Substitutions in an antibody Fv modelled against a Streptomyces ArsR family regulator

An arginine in a loop of the target, a Streptomyces ArsR family transcriptional regulator, reaches both chains of the starting antibody Fv. The labels given to binding here express the quality of computed interfaces, and neither structures nor outcomes have been tested experimentally.

Target sequence: MSARMEAATPAVRRAVRALFTEQPYRHLGTGEVLAYCQAHGATSCRLLVRQVLEALAASGLLERLGPDNGRVYRLIRAEDGR

Starting design: VH: QVQLKESGPGLVAPSQSLSITCTVSGFSLTSYVVNWVRQPPGKGLEWLGMIWPSGLTFYNSALKSRLSISKDNSKSQVFLKMNSLHTDDTARYYCAREDPTELDYWGQGTTLTVSS VL: DIQMTQSPASLSASVGETVTITCRASGNVYKALAWYQQKQGKSPQLLVYYADKLHDGVPSRFSGSGSGTQYSLKINSLQPEDFGSYYCQHSLGSSYTFGGGTKLEIK

Co-folded model of the target and the binder:
């Protein structure tokens, strides 16, 4: 991870968390999340967005769904996690 | 009281542009996604696009080159613009509120006729 | 984009009958699917969300079901007010698609 990507990671993580908090029922792919991050000045780097999404899925905030080339993410909610 | 109301030109010539305004009340455009849907006479529903609270827009891929959605949060208005009209664009145009990802309130729709 | 194939396109039934309308998605939509009813000359109205949850005020004779790529709307004991058109729609990602519709007519 470049020094520039590492410096941008906290802003991207905040933007992605905000997006899923604002839209807690939506199923979003990397493309939609990237568009949001670009619009909010957090990043234009698709790789960084994917890395943040994968990290949030690994930590249990997001559920990742579908195959590698059709992956979507959604917020894990209490009723869904049961 | 959630309400949406579309207003547009009614009749437009081919090759011109369409501009339709959706005026909303009972909810804030800073909190809800608004969708645009059209229905040609005697035919089914066609999704056109949506605008998120953040202002981010997404469009039907077949129509994306001709569509533009924008809004003015302070006026509670959402705008649909479509360029390069042709007679196949004749339809009833609806705006609808999305909550959480379903269209729970719809306007009455406004009819657009594209005719020379 | 995910295509929605809705069947049948047209259906005739009598008051009191039970009918089933189906939608097939070209890819998994993870129950992000809704059903709408449109009566002649009116705007569509939401019936079912998240594949199987009834919208507020919708009569219990309506039910949705399905997962993956196959979804159904069932109407038990048809009433005169149930005749009209029905549409499914997925809300996966950022490109929504309606099914082609089913016109339910009185026999």
């Amino acid at each position: 991870m470049s020094a520039r990507m590492e410096a941008a990671t906290p802003a991207v993580r905040r933007a992605v968390r905000a997006l899923f908090t604002e839209q807690p029922y939506r199923h979003l792919g990397t493309g939609e999340v990237l568009a949001y991050c670009q619009a909010h000045g957090a990043t234009s780097c698709r790789l960084l967005v994917r890395q943040v999404l994968e990290a949030l899925a690994a930590s249990g905030l997001l559920e990742r769904l579908g195959p590698d080339n059709g992956r979507v993410y959604r917020l894990i909610r209490a009723e869904d996690g049961r | 009281q959630v309400q949406l109301k579309e207003s547009g030109p009614g009749l437009v010539a081919p090759s011109q542009s369409l501009s339709i305004t959706c005026t909303v009340s009972g909810f804030s455009l800073t909190s809800y996604v608004v969708n645009w849907v059209r229905q040609p006479p005697g035919k089914g529903l066609e999704w056109l696009g949506m605008i998120w609270p953040s202002g981010l827009t997404f469009y039907n891929s077949a129509l994306k080159s001709r569509l533009s959605i924008s809004k003015d949060n302070s006026k509670s208005q959402v705008f649909l613009k479509m360029n390069s009209l042709h007679t196949d664009d004749t339809a009833r145009y609806y705006c609808a509120r999305e909550d959480p990802t379903e269209l729970d309130y719809w306007g009455q729709g406004t009819t657009l006729t594209v005719s020379s | 984009d995910i295509q929605m194939t809705q069947s049948p396109a047209s259906l005739s039934a009598s008051v009191g009958e039970t009918v089933t309308i189906t939608c097939r998605a070209s890819g998994n939509v993870y129950k992000a699917l809704a059903w709408y009813q449109q009566k002649q000359g009116k705007s569509p109205q939401l019936l079912v969300y998240y594949a199987d949850k009834l919208h507020d005020g919708v009569p219990s004779r309506f039910s949705g079901s399905g997962s993956g790529t196959q979804y159904s709307l069932k109407i038990n004991s048809l009433q005169p007010e149930d005749f009209g058109s029905y549409y499914c729609q997925h809300s996966l990602g950022s490109s929504y698609t309606f099914g082609g519709g089913t016109k339910l007519e009185i026999k």

Numbering is sequential along each chain rather than by an antibody scheme. The arginine, target R26, forms a salt bridge with heavy-chain E98 and a hydrogen bond with light-chain Y96. Heavy-chain CDR-H2 covers the nearby helices, while light-chain CDR-L3 meets target H27 and E32. Each variant is built on and compared with the template, the best design so far.

Heavy-chain W52Y with P100I is evaluated for binding, and the predicted call is strongly unfavorable. In the template, the CDR-H2 tryptophan lies against target L19, Q23, R26, L28 and Y36, and the CDR-H3 proline against target Y25. The variant has no reliable pose. A smaller, more polar ring may cover the tryptophan's patch poorly, but either substitution could be responsible.

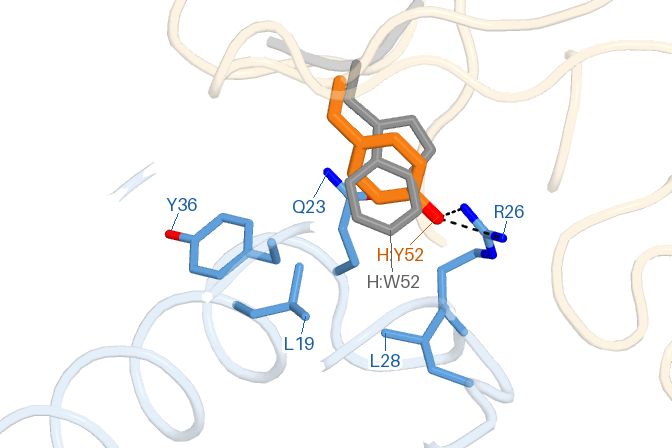
Heavy-chain W52Y near target L19, Q23, R26, L28 and Y36, with the old side chain gray, the new one orange and target residues blue. In every panel, a dashed line is a polar contact in that particular model; the text follows the consensus of the predictions, so the two can differ.

The light-chain L92I variant shows much better predicted binding and becomes the template. Both side chains at this CDR-L3 position contact target H27. Elsewhere, heavy-chain F58 gains target A35, heavy-chain P100 and E102 reach the target's terminal R82, and heavy-chain W52 loses target Y36. The β-branched isoleucine may steady the loop, although its own contact does not explain so large a gain.

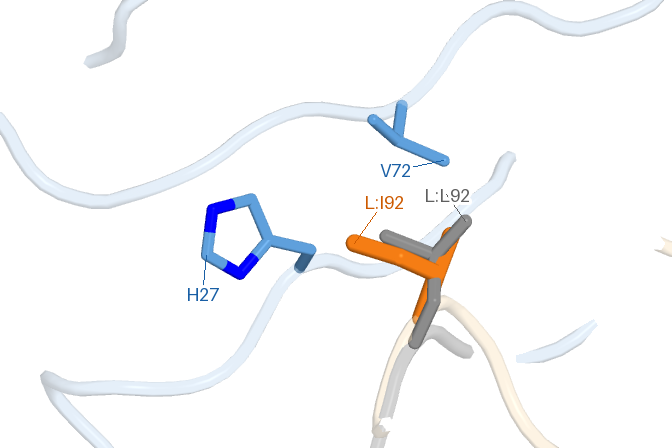
Light-chain L92I beside target H27 and V72.

Carrying heavy-chain S54G and L56E in CDR-H2, the binder is expected to attach less firmly. The serine's glancing contact with target H40 disappears. Leucine rests against target A35 and Y36, whereas glutamate contacts Y36 and A39 and hydrogen-bonds to H40. A charge on this largely nonpolar helix face, or a loop loosened by glycine, may outweigh the new bond.

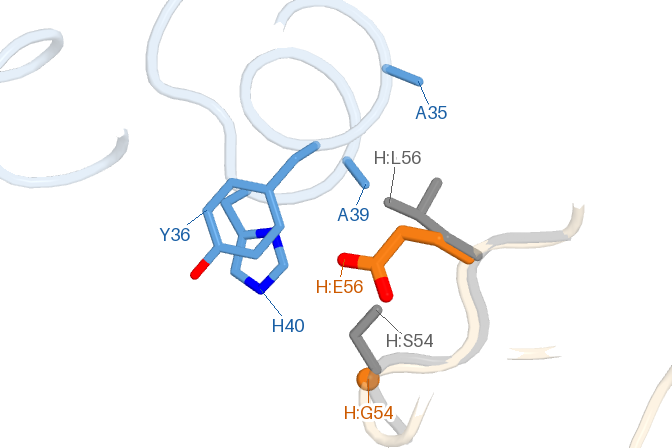
Heavy-chain L56E and S54G beside target A35, Y36, A39 and H40.

The sequence containing heavy-chain M50E and W52L is predicted to bind far more loosely. In the template, methionine only grazes target R26, beside the tryptophan's broad contact. Glutamate might in principle pair with that arginine, but no dependable pose emerges. Losing the indole and burying a charge are both plausible costs.

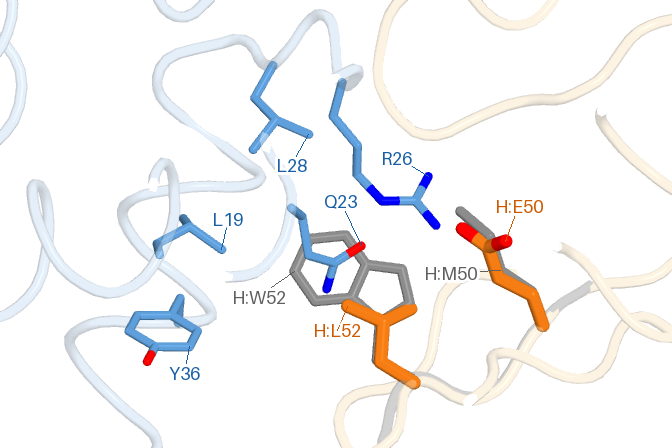
Heavy-chain W52L and M50E, laid onto the template's pose, with target L19, Q23, R26, L28 and Y36.

Owing to light-chain G93H, the modelled complex weakens. This CDR-L3 position keeps its backbone hydrogen bond to target H27, and the histidine adds contact with target V72. However, heavy-chain F58 loses target A35, suggesting that accommodating the ring shifts the Fv slightly.

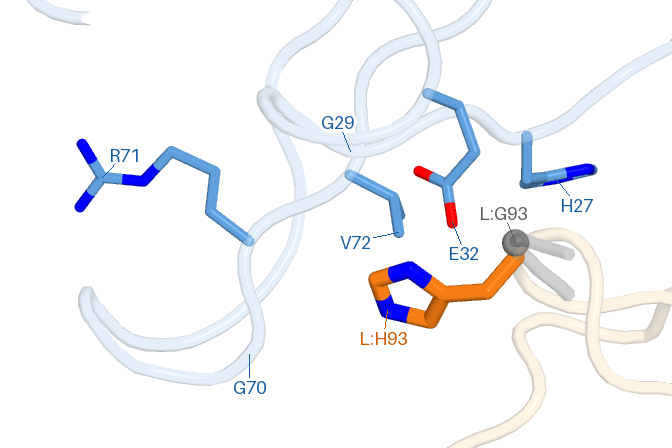
Light-chain G93H among target H27, G29, E32 and V72.

Applied to this binder, light-chain A32G is predicted to be detrimental. The CDR-L1 alanine brushes target H27, while glycine makes no lasting contact, and light-chain Y50 loses its contact with target R82. The methyl group may fill a small space beside the histidine or restrain the loop.

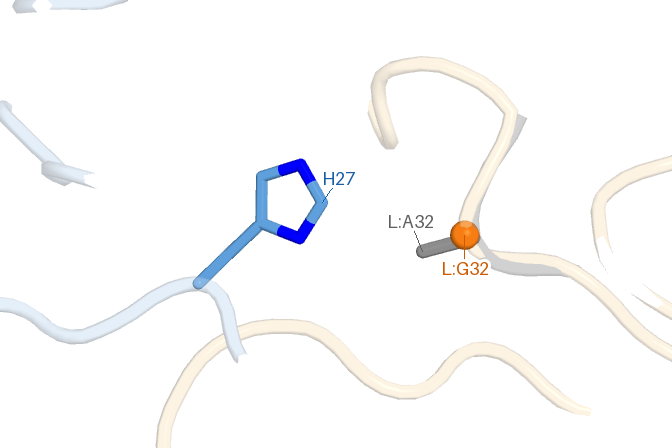
Light-chain A32G beside target H27.

For light-chain Y30E with S94R, the computed call is strongly unfavorable. The template's CDR-L1 tyrosine lies against target H27, L65 and V72 and hydrogen-bonds to the G66 backbone. Its CDR-L3 serine bonds to target E32 through both backbone and side chain. The variant cannot be placed with confidence. Glutamate probably suits the nonpolar strand residues poorly, and arginine, despite its complementary charge, may be too long for the serine's place.

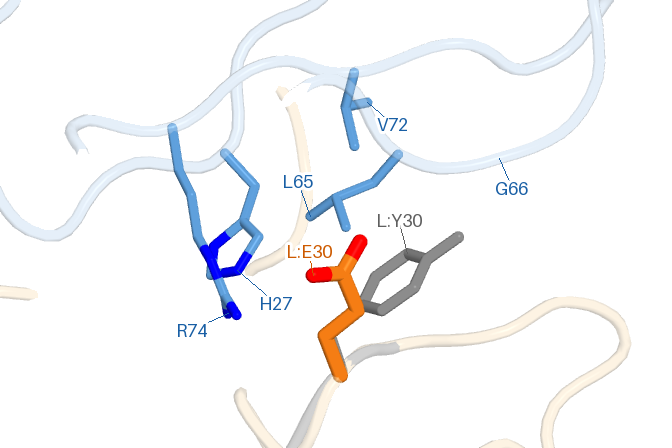
Light-chain Y30E, laid onto the template's pose, with target H27, L65, G66, V72 and R74.

The heavy-chain W52I variant shows poorer predicted binding. Isoleucine keeps target Q23 and picks up E22, but gives up L19, R26 and L28. Heavy-chain P53 and S54 also engage target E22, and heavy-chain M50 meets R26, while heavy-chain T101 loses R26 and F58 loses target A35. This lone substitution suggests that the broad indole supplies coverage that the rearranged loop cannot replace.

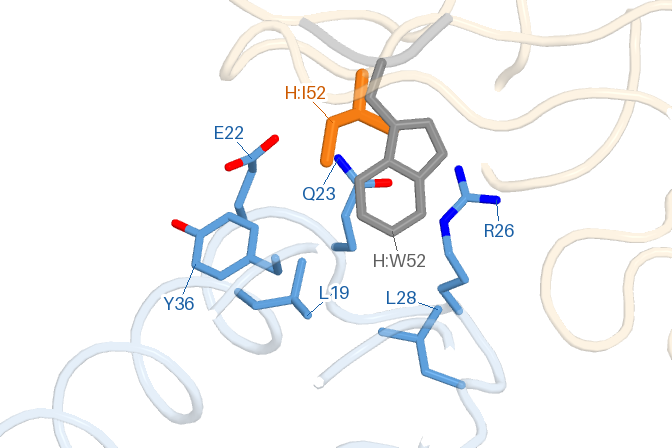
Heavy-chain W52I with target L19, E22, Q23, R26, L28 and Y36.

With heavy-chain S54E and light-chain I92P, the binder is expected to attach far less firmly. The template's serine sits at the edge of target H40 and its isoleucine against target H27, but the variant yields no trustworthy pose. Proline could distort CDR-L3 just before its backbone bond to H27, although the added charge may also contribute.

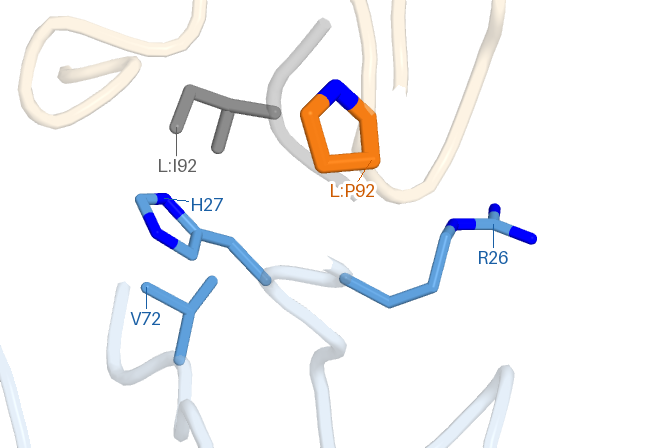
Light-chain I92P near target R26, H27 and V72.

The sequence containing light-chain G93V is predicted to bind about as tightly as the template, which is retained. The backbone bond to target H27 persists, and valine adds contact with target E32. Glycine is therefore apparently dispensable, with a compact side chain fitting more easily than histidine but bringing no clear benefit.

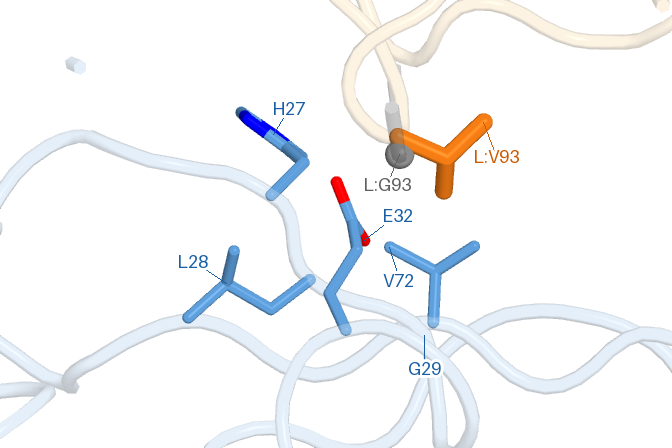
Light-chain G93V among target H27, L28, G29, E32 and V72.

With heavy-chain V33Q and E102D, the computed complex weakens. In CDR-H1, glutamine turns the valine's marginal contact with target Q23 and R26 into a hydrogen bond to Q23. In CDR-H3, the shorter aspartate loses the salt bridge to target R82, and heavy-chain F58 also leaves target A35. The new hydrogen bond does not deliver a net gain, and the cost cannot be assigned to either substitution.

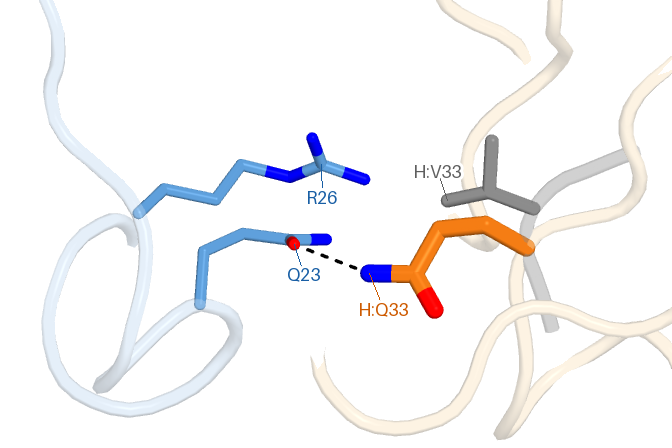
Heavy-chain V33Q beside target Q23 and R26.

Together, heavy-chain F58L and light-chain Y30H are predicted to be detrimental to binding. In CDR-H2, leucine keeps target E32 but not A35, and neighboring heavy-chain L56 loses target Y36. Histidine keeps only target L65, forfeiting H27, V72 and the bond to G66. Both replacements are smaller, so reduced reach is a likely cause, though their shares are unknown.

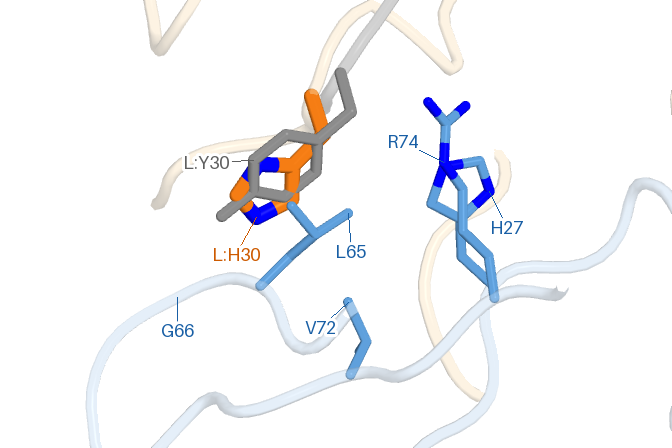
Light-chain Y30H with target H27, L65, G66, V72 and R74.

For heavy-chain L56V with E102Q, the predicted call is favorable, and both substitutions enter the template. Valine keeps target A35 and releases Y36, which heavy-chain W52 regains. Glutamine makes no steady contact, so the salt bridge to target R82 goes, as do that residue's contacts with heavy-chain P100 and light-chain Y49 and Y50. Holding the target's terminus thus appears unnecessary.

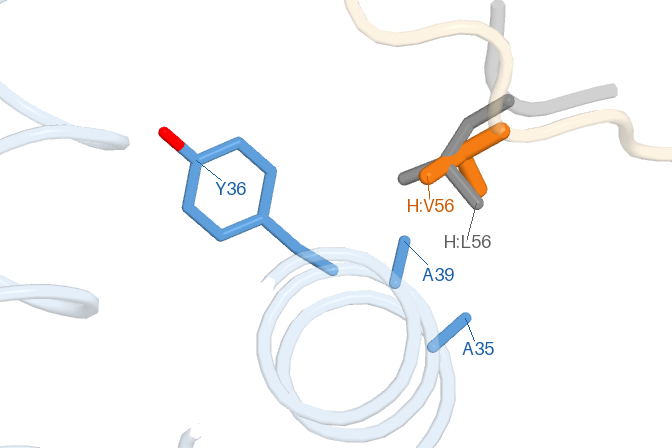
Heavy-chain L56V beside target A35, Y36 and A39.

The heavy-chain S54W and F58V variant shows much poorer predicted binding, with no well-defined pose. In the template, serine skirts target Y36 and H40, and phenylalanine spans target E32 and A35. Tryptophan may crowd the helix, while valine may be too short to replace the ring.

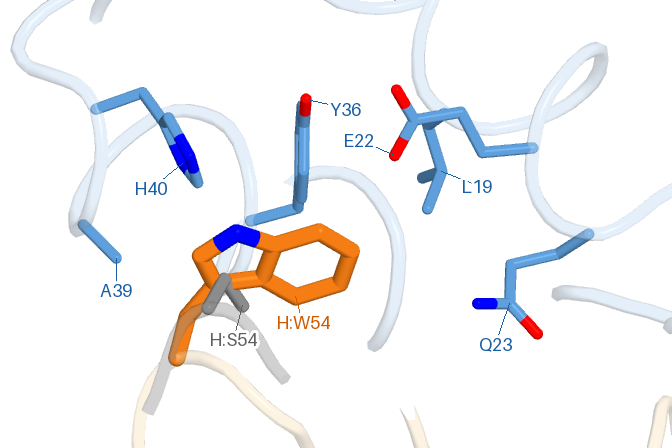
Heavy-chain S54W near target L19, E22, Q23, Y36, A39 and H40.

Carrying heavy-chain P100K and light-chain S95Q, the binder is expected to attach more firmly, and this variant becomes the template. Lysine contacts target Y25 as proline does, and neither serine nor glutamine at the CDR-L3 position holds the target steadily. Lysine can lay its aliphatic stem or charged tip against an aromatic ring, but the unchanged contacts leave the gain unexplained.

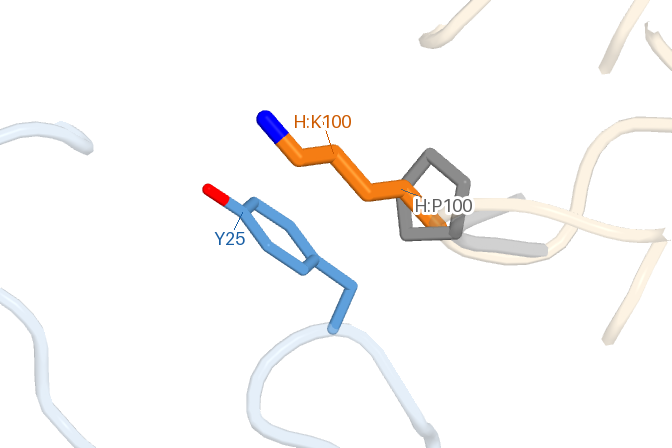
Heavy-chain P100K beside target Y25.

The sequence containing heavy-chain V56L is predicted to bind with essentially unchanged tightness, and the template keeps valine. The restored leucine contacts target A35 and Y36, while heavy-chain W52 loses Y36, so the neighbors seem simply to trade that contact. This hints that the earlier paired gain owes more to heavy-chain E102Q, although the background now differs.

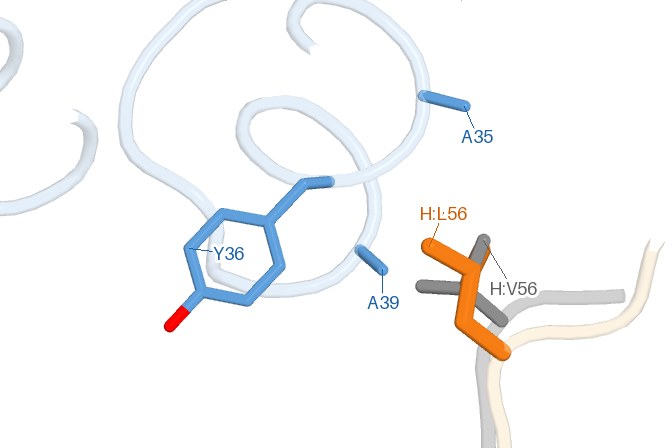
Heavy-chain V56L beside target A35, Y36 and A39.

The best design overall carries heavy-chain L56V, P100K and E102Q with light-chain L92I and S95Q. Its interface is confidently modelled, and its predicted binding is far better than that of the starting design.

Final design: VH: QVQLKESGPGLVAPSQSLSITCTVSGFSLTSYVVNWVRQPPGKGLEWLGMIWPSGVTFYNSALKSRLSISKDNSKSQVFLKMNSLHTDDTARYYCAREDKTQLDYWGQGTTLTVSS VL: DIQMTQSPASLSASVGETVTITCRASGNVYKALAWYQQKQGKSPQLLVYYADKLHDGVPSRFSGSGSGTQYSLKINSLQPEDFGSYYCQHSIGSQYTFGGGTKLEIK

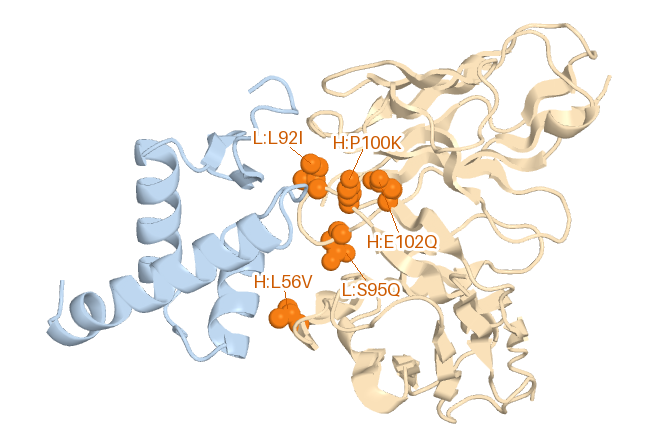
The whole final complex, with the target pale blue, the binder pale orange and side chains that differ from the start as orange spheres.

Against this target, the predictions favor tryptophan at heavy-chain 52, covering target L19, R26, L28 and Y36. Heavy-chain E98 and light-chain Y96 supply the acid and hydroxyl that meet target R26, though neither is varied here. Along the target helix, the preferred residues are valine or leucine at heavy-chain 56 and phenylalanine at 58. Heavy-chain K100 and T101 cover target Y25, and neutral glutamine appears to serve well at heavy-chain 102.

On the light-chain side, the predictions favor isoleucine at 92, alanine at 32 and a backbone bond from glycine or valine at 93, all around target H27. Light-chain S94 provides a small polar partner for target E32, and light-chain Y30 reaches target L65 and G66. The models disfavor replacing the tryptophan, placing histidine at light-chain 93 or trimming light-chain 32 to glycine. With less certainty, because the evidence comes from paired substitutions, they also disfavor shrinking the other aromatics, adding charge to CDR-H2, replacing heavy-chain S54, and introducing proline or arginine at the CDR-L3 contacts.